Target, a barstar (barnase inhibitor) domain-containing protein from Monoglobus pectinilyticus, possibly one domain of the full protein: MNQITLDLTGCKSPLELHLIIKNTFGFPDFYGNNLSALWDSLWEYCPPDTVIYVKGVNTLPKDFDEYMNKIFDIFKRLEDEDENIKFEIMS

Starting design, a 74-residue minibinder: SAVRRFASYLKYSMEDASPKNEAEFEAVAEEALRRFVFRLVESPSYLALSEGEKEELLAALSERAKEVLEEALQ

The site was a mostly helical surface of the target, with nonpolar Leu35, Trp39, Trp43 and Ile74 set among polar Asn34 and Ser36 and charged Asp40, Asp73, Arg77 and Glu81. The binder laid its first helix across this surface, and its second helix also reached Asp40. All structures and effects here were computational, with each outcome decided by a prediction and not by an assay. Every design was made from the best one so far, called the template, and compared with it.

The first design carried R5D. Arg5, in the binder's first helix, packed against the target's Trp43 and made a backbone hydrogen bond with its Trp39. The swap was expected to hurt badly, and the design could not be placed reliably on the target. A short, negative side chain may have been a poor fit near the target's acidic Asp40 and Glu44.

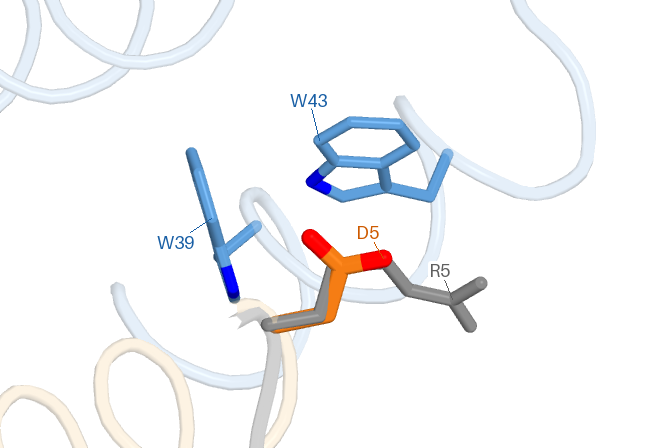
R5D overlaid on the template's pose near Trp39 and Trp43, with the old side chain in gray, the new one in orange and target residues in blue. Dashes in these pictures mark polar contacts in a single prediction; a bond that most other predictions lack is treated as absent in the text.

R5A put a methyl group in place of the same arginine, which lay against the target's two tryptophans. Predicted binding was far weaker. Ala5 kept both the backbone hydrogen bond and the packing on Trp43, so the contacts did not explain the loss. Taken with R5D, it suggested that arginine's length or positive charge mattered.

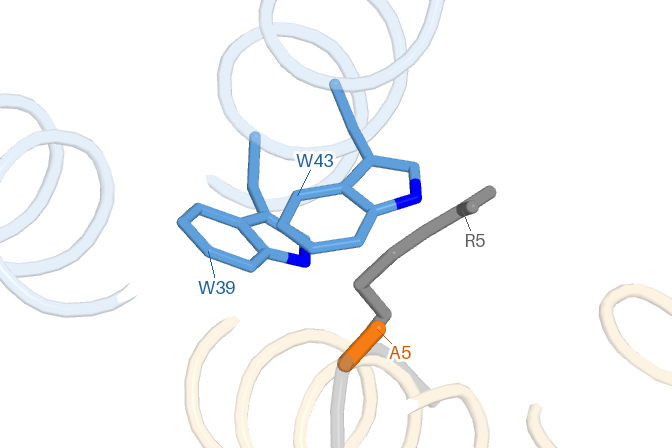
R5A with the target's Trp39 and Trp43.

D16P changed a residue farther along the first helix. The binder's Asp16 packed against the target's Asn34 and Leu35, and hydrogen-bonded to Ser36 and to the backbone of Leu35 and Ser36. This design was predicted to bind much worse, with no dependable pose. Aspartate is well suited to capping exposed backbone NH groups at the start of a helix, a job proline cannot do.

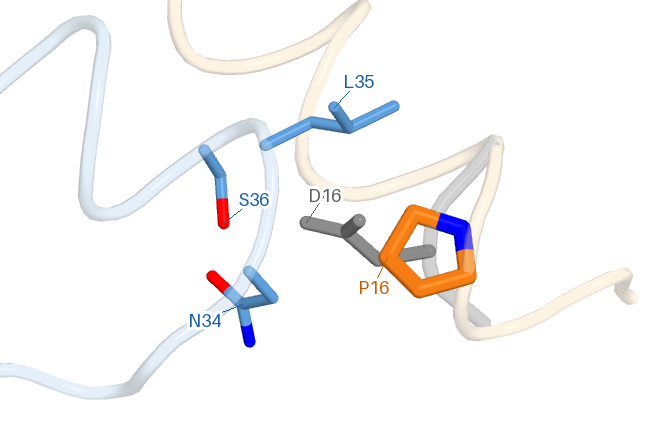
D16P overlaid on the template's pose beside the target's Asn34, Leu35 and Ser36.

With D16H, an imidazole replaced the carboxylate that the binder held against the target's Leu35 and Ser36. Predicted affinity was much lower, and the binder's position became uncertain. Histidine can form hydrogen bonds, but it is bulkier and lacks the negative charge, so it probably could not reproduce aspartate's fit.

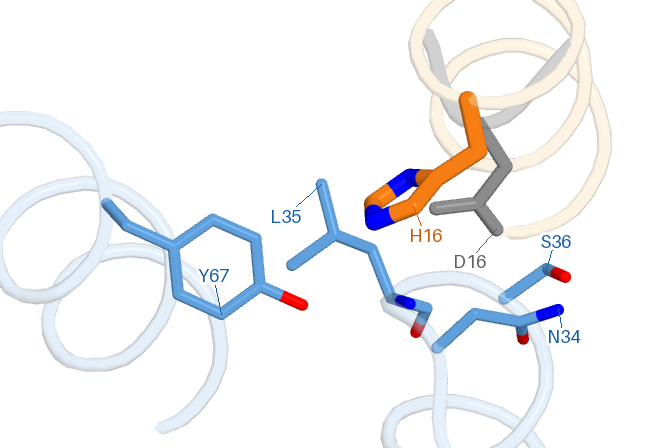
D16H overlaid on the template's pose, with the target's Asn34, Leu35, Ser36 and Tyr67.

Y12T addressed the middle of the first helix. There the binder's Tyr12 packed against the target's Leu35, Ser36, Trp39 and Ile74 while hydrogen-bonding to Asp73 and Arg77. The swap was expected to reduce affinity sharply, and no convincing complex emerged. Threonine has a hydroxyl too, but it was probably too short to fill the pocket or reach the charged pair.

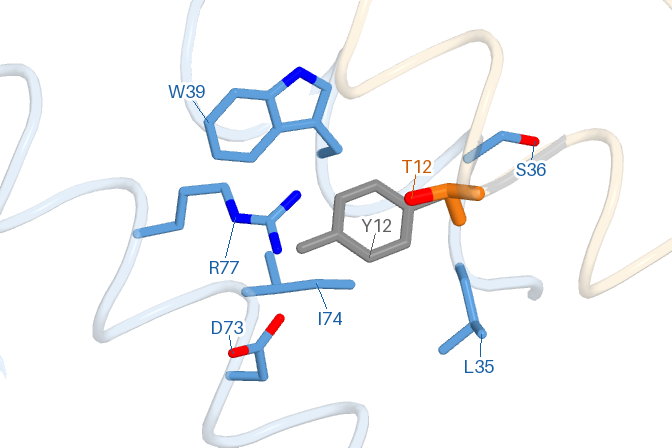
Y12T overlaid on the template's pose among the target's Leu35, Trp39, Asp73, Ile74 and Arg77.

Y12V offered a small, wholly nonpolar side chain to the pocket that the binder's Tyr12 occupied between the target's Leu35, Trp39 and Ile74. Predicted binding was far weaker, and the pose was unreliable. Hydrophobic character alone was apparently not enough without the ring's reach and its polar tip.

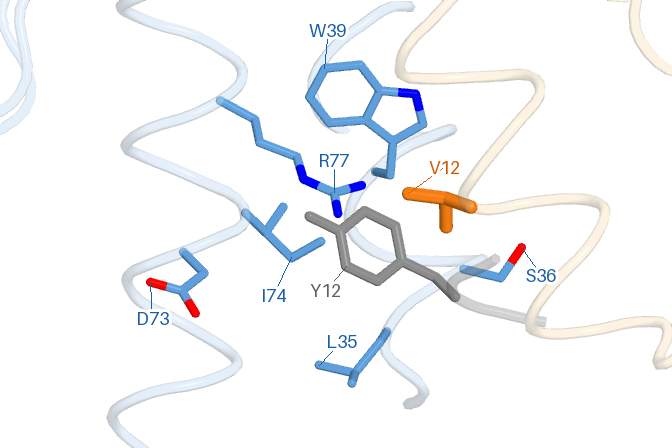
Y12V among the target's Leu35, Trp39, Asp73, Ile74 and Arg77.

The next design combined E15S, F36D and R39M. On the binder's first helix, Glu15 rested against the target's Leu35. On the second, Phe36 had no consistent target contact, while Arg39 packed against the target's Asp40 and formed a salt bridge with it. Together the swaps were expected to hurt greatly, and they left the binding mode unresolved. Losing the salt bridge or disturbing the binder's own packing with a new charge could have contributed, but no swap could be singled out.

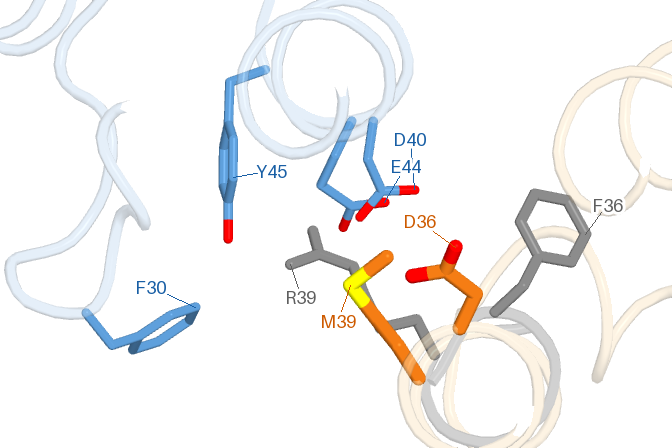
R39M and F36D overlaid on the template's pose, with the target's Phe30, Asp40, Glu44 and Tyr45.

Y12F, S13T and R39F were made together. The binder's Tyr12 hydrogen-bonded to the target's Asp73 and Arg77, its Ser13 only grazed the target's Ser36, and its Arg39 paired with Asp40. The design was predicted to bind far worse and had no trustworthy pose. Phenylalanine kept the ring at position 12 but lacked the hydroxyl, which may have mattered, although the other swaps could equally have been responsible.

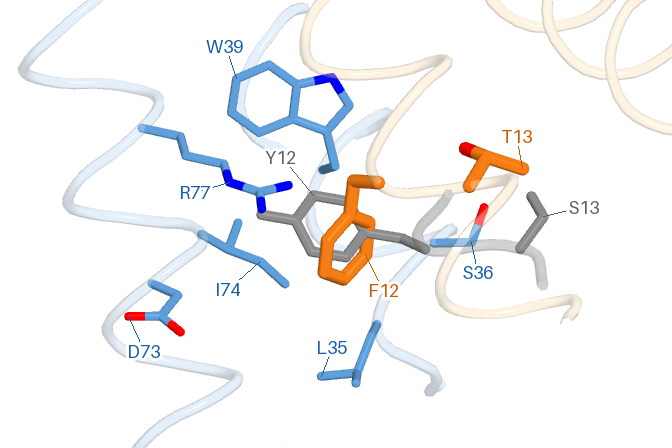
Y12F and S13T near the target's Ser36, Trp39, Asp73 and Arg77.

R4Y, Y9W and E15L all lay in the binder's first helix. Arg4 formed a salt bridge with the target's Glu81, Tyr9 packed against its Ser36, Trp39 and Asp40, and Glu15 touched its Leu35. Predicted affinity was lower. The new Tyr4 packed against Trp39, Trp43 and Glu81 and hydrogen-bonded to Arg77 and Glu81. Trp9 lay against the target's Ser36, Ala37 and Asp40 but no longer Trp39, and Leu15 hardly reached Leu35.

Elsewhere in that design, the binder's Arg5 gained salt bridges to the target's Asp40 and Glu44, and its Arg39 a hydrogen bond to the target's Ser41, but Tyr12 lost its bond to Asp73. The larger rings may have shifted the helix, adding outer contacts at the expense of central ones.

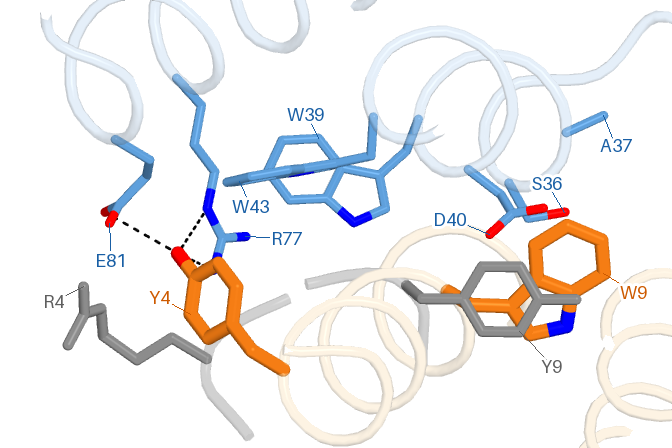
Y9W and R4Y with the target's Ser36, Trp39, Asp40, Trp43, Arg77 and Glu81.

Y12K put a long, positive side chain where the binder's tyrosine had spanned from the target's Leu35 and Trp39 to Asp73 and Arg77. It was expected to reduce affinity severely, and the binder found no well-defined placement. Lysine might have paired with Asp73, but like threonine and valine it lacked a flat ring, and its charge would have sat near the target's Lys70 and Arg77.

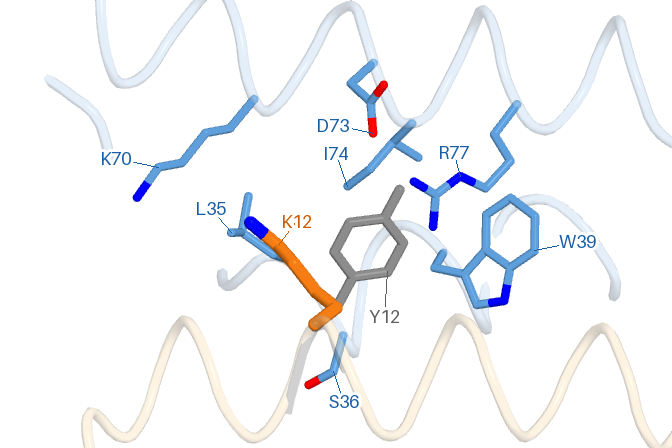
Y12K overlaid on the template's pose, with the target's Trp39, Lys70, Asp73, Ile74 and Arg77.

K66P lay in the binder's fourth helix, where Lys66 had no lasting contact with the target. The swap was expected to help, and this design became the template. Pro66 stayed clear of the target too, but the binder's Arg39 now packed against the target's Phe30, while its Pro44 packed against the target's Glu44 and its Ser45 made a backbone hydrogen bond with that glutamate. The binder's Ser8 lost a hydrogen bond to the target's Arg77. Proline disrupts helices, so it may have adjusted the fold and brought the start of the third helix to the target.

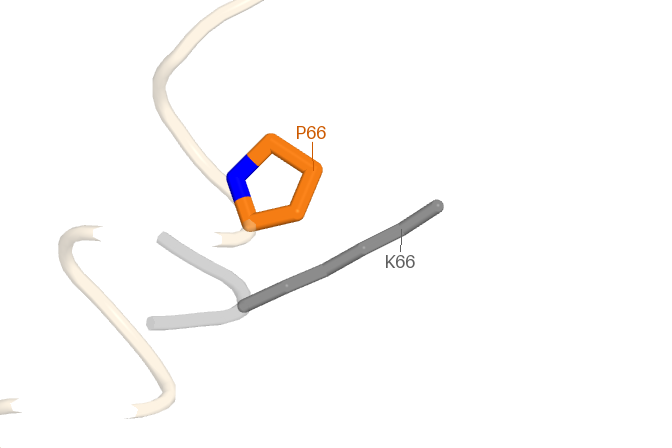
K66P, with no target residue close enough to be drawn.

Y9W, Y12I and D16S were then added to the template carrying Pro66. The binder's Tyr9 lay against the target's Ser36, Trp39 and Asp40, Tyr12 filled its pocket and bonded to Asp73 and Arg77, and Asp16 bonded to Leu35 and Ser36. Predicted binding was much weaker, without a credible pose. The swaps could not be separated, but the result agreed with the earlier losses at positions 12 and 16.

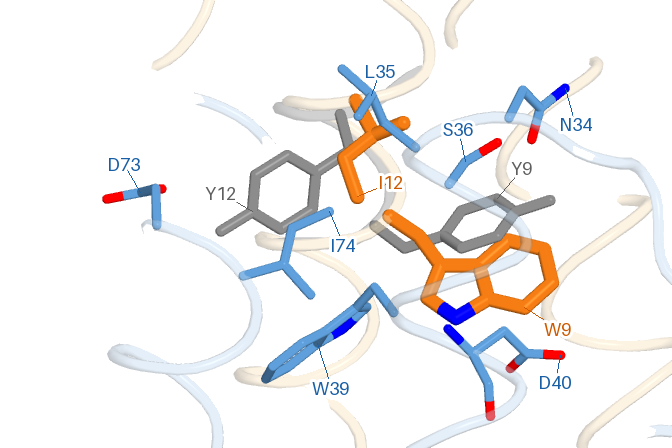
Y12I and Y9W overlaid on the template's pose near the target's Leu35, Ser36, Trp39, Asp40 and Ile74.

Another design carried K11I, Y12E and D16E. Lys11, in the binder's first helix, formed a salt bridge with the target's Asp73 while sitting close to the like charge of Arg77. Tyr12 reached the same pair, and Asp16 met the target's Leu35 and Ser36. Predicted affinity was far lower, and the arrangement of the complex was unclear. Any relief from repulsion was probably outweighed by the lost salt bridge, an acid in a largely nonpolar pocket, or the extra length at position 16.

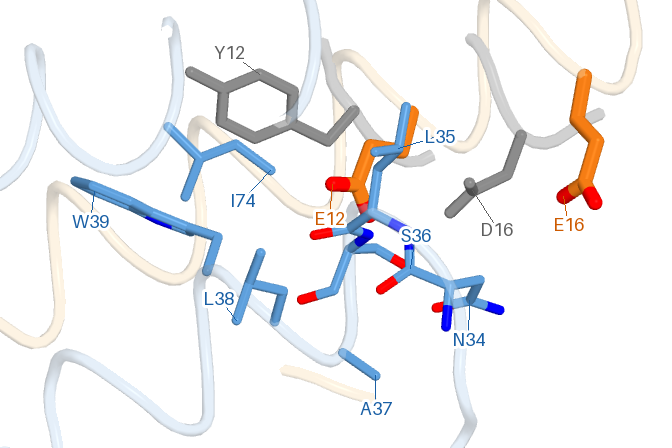
Y12E and D16E overlaid on the template's pose near the target's Asn34, Leu35, Ser36, Trp39 and Ile74.

S45Q lengthened a residue in the binder's third helix, where Ser45 hydrogen-bonded to the target's Glu44 through both backbone and side chain. The design was predicted to bind worse. Gln45 made no steady target contact, and the binder's Pro44 and Arg39 lost their packing on the target's Glu44 and Phe30, respectively. New packing of the binder's Lys11, Glu15 and Arg39 on the target's Arg77, Leu35 and Asp40, in that order, did not compensate. Serine's short reach had probably let this helix end sit close to the glutamate.

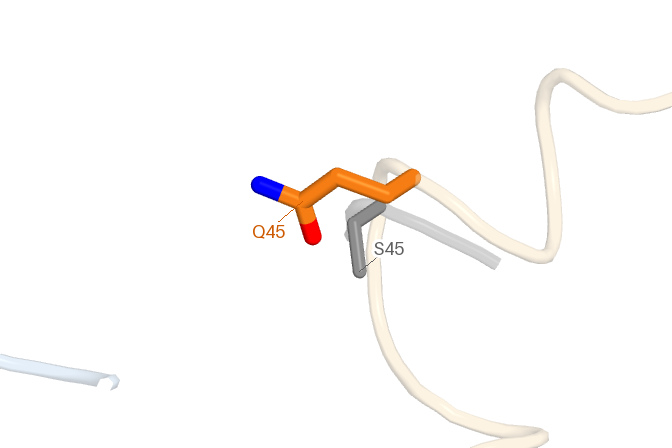
S45Q with the old binder overlaid on the new pose and no target residue near enough to be drawn.

S8T, M14F and R39H came in together. In the binder's first helix, Ser8 packed against the target's Trp39 and Met14 made no regular target contact. Its Arg39 lay on the target's Phe30 and formed a salt bridge with Asp40. The combination was expected to enhance affinity, and it became the template.

Thr8 packed against the target's Arg77 as well as Trp39, Phe14 stayed off the target, and His39 kept the Phe30 contact without the salt bridge. The binder's Pro44 gained packing on the target's Tyr45, while its Arg4 lost the salt bridge to Glu81. Threonine's methyl group may have filled a gap, and Phe14 may have firmed up the fold, but no swap was tested alone.

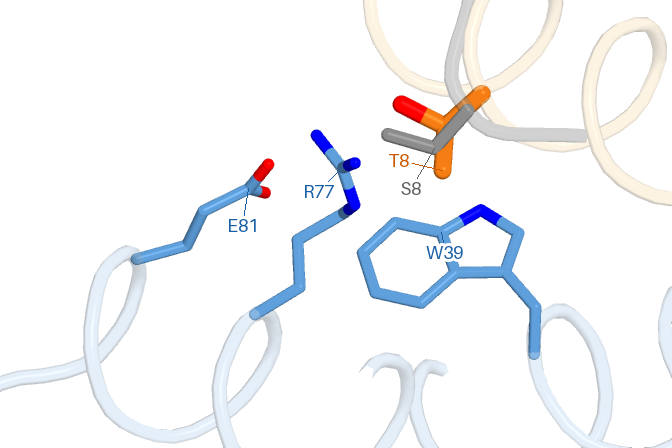
S8T with the target's Trp39, Arg77 and Glu81.

Y12V, S13P and S43F were made on that template. The binder's Tyr12 still sat between the target's Leu35, Trp39 and Ile74, its Ser13 just brushed Ser36, and its Ser43, in a loop, packed against the target's Glu44. The swaps were expected to hurt considerably, and no reliable pose remained. Y12V had caused a large loss by itself earlier, and a proline within the main binding helix may have added to the damage.

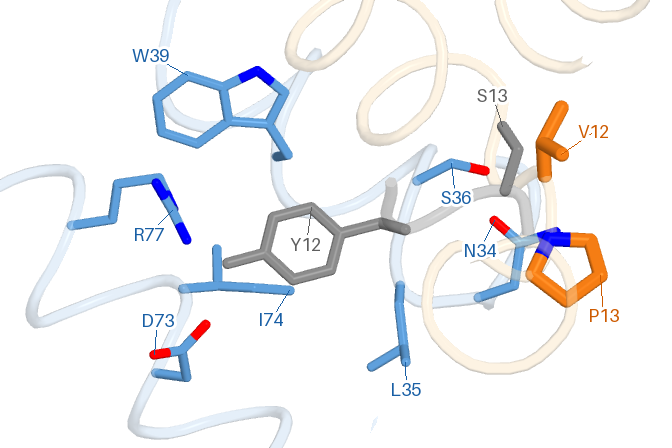
Y12V and S13P overlaid on the template's pose near the target's Leu35, Ser36, Trp39, Asp73 and Arg77.

The best design overall carried S8T, M14F, R39H and K66P. It was predicted to bind far better than the starting design, with a confidently modelled interface.

Final design: SAVRRFATYLKYSFEDASPKNEAEFEAVAEEALRRFVFHLVESPSYLALSEGEKEELLAALSERAPEVLEEALQ

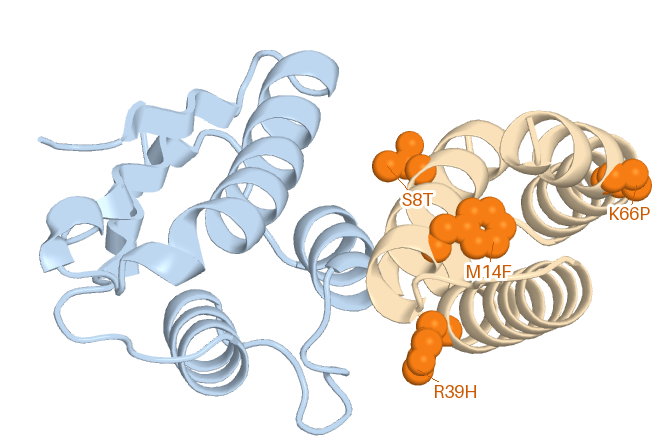
The whole final complex, with the target in pale blue, the binder in pale orange and the side chains that differ from the start as orange spheres.

Against this target, the predictions favored a binder helix anchored by three residues. Tyr12 supplied a ring for the target's Leu35, Trp39 and Ile74 and a hydroxyl for Asp73 and Arg77. Asp16 supplied a short carboxylate for the backbone at Leu35 and Ser36. Arg5 supplied a long, positive side chain that lay on Trp43 and, in the final design, paired with Asp40. Between them, the binder's Thr8 and Tyr9 packed on the target's Trp39, and its Lys11 paired with Asp73.

The predictions also favored a second patch, with the binder's His39 on the target's Phe30, its Ser43, Pro44 and small, polar Ser45 around Glu44, and Pro44 also against Tyr45. Much of this patch appeared with the distant Pro66. Salt bridges from binder positions 4 and 39 were dispensable in the final combination. The predictions argued against replacing any of the three anchors, lengthening Ser45 to glutamine, or combining bulkier rings at positions 4 and 9 with leucine at 15.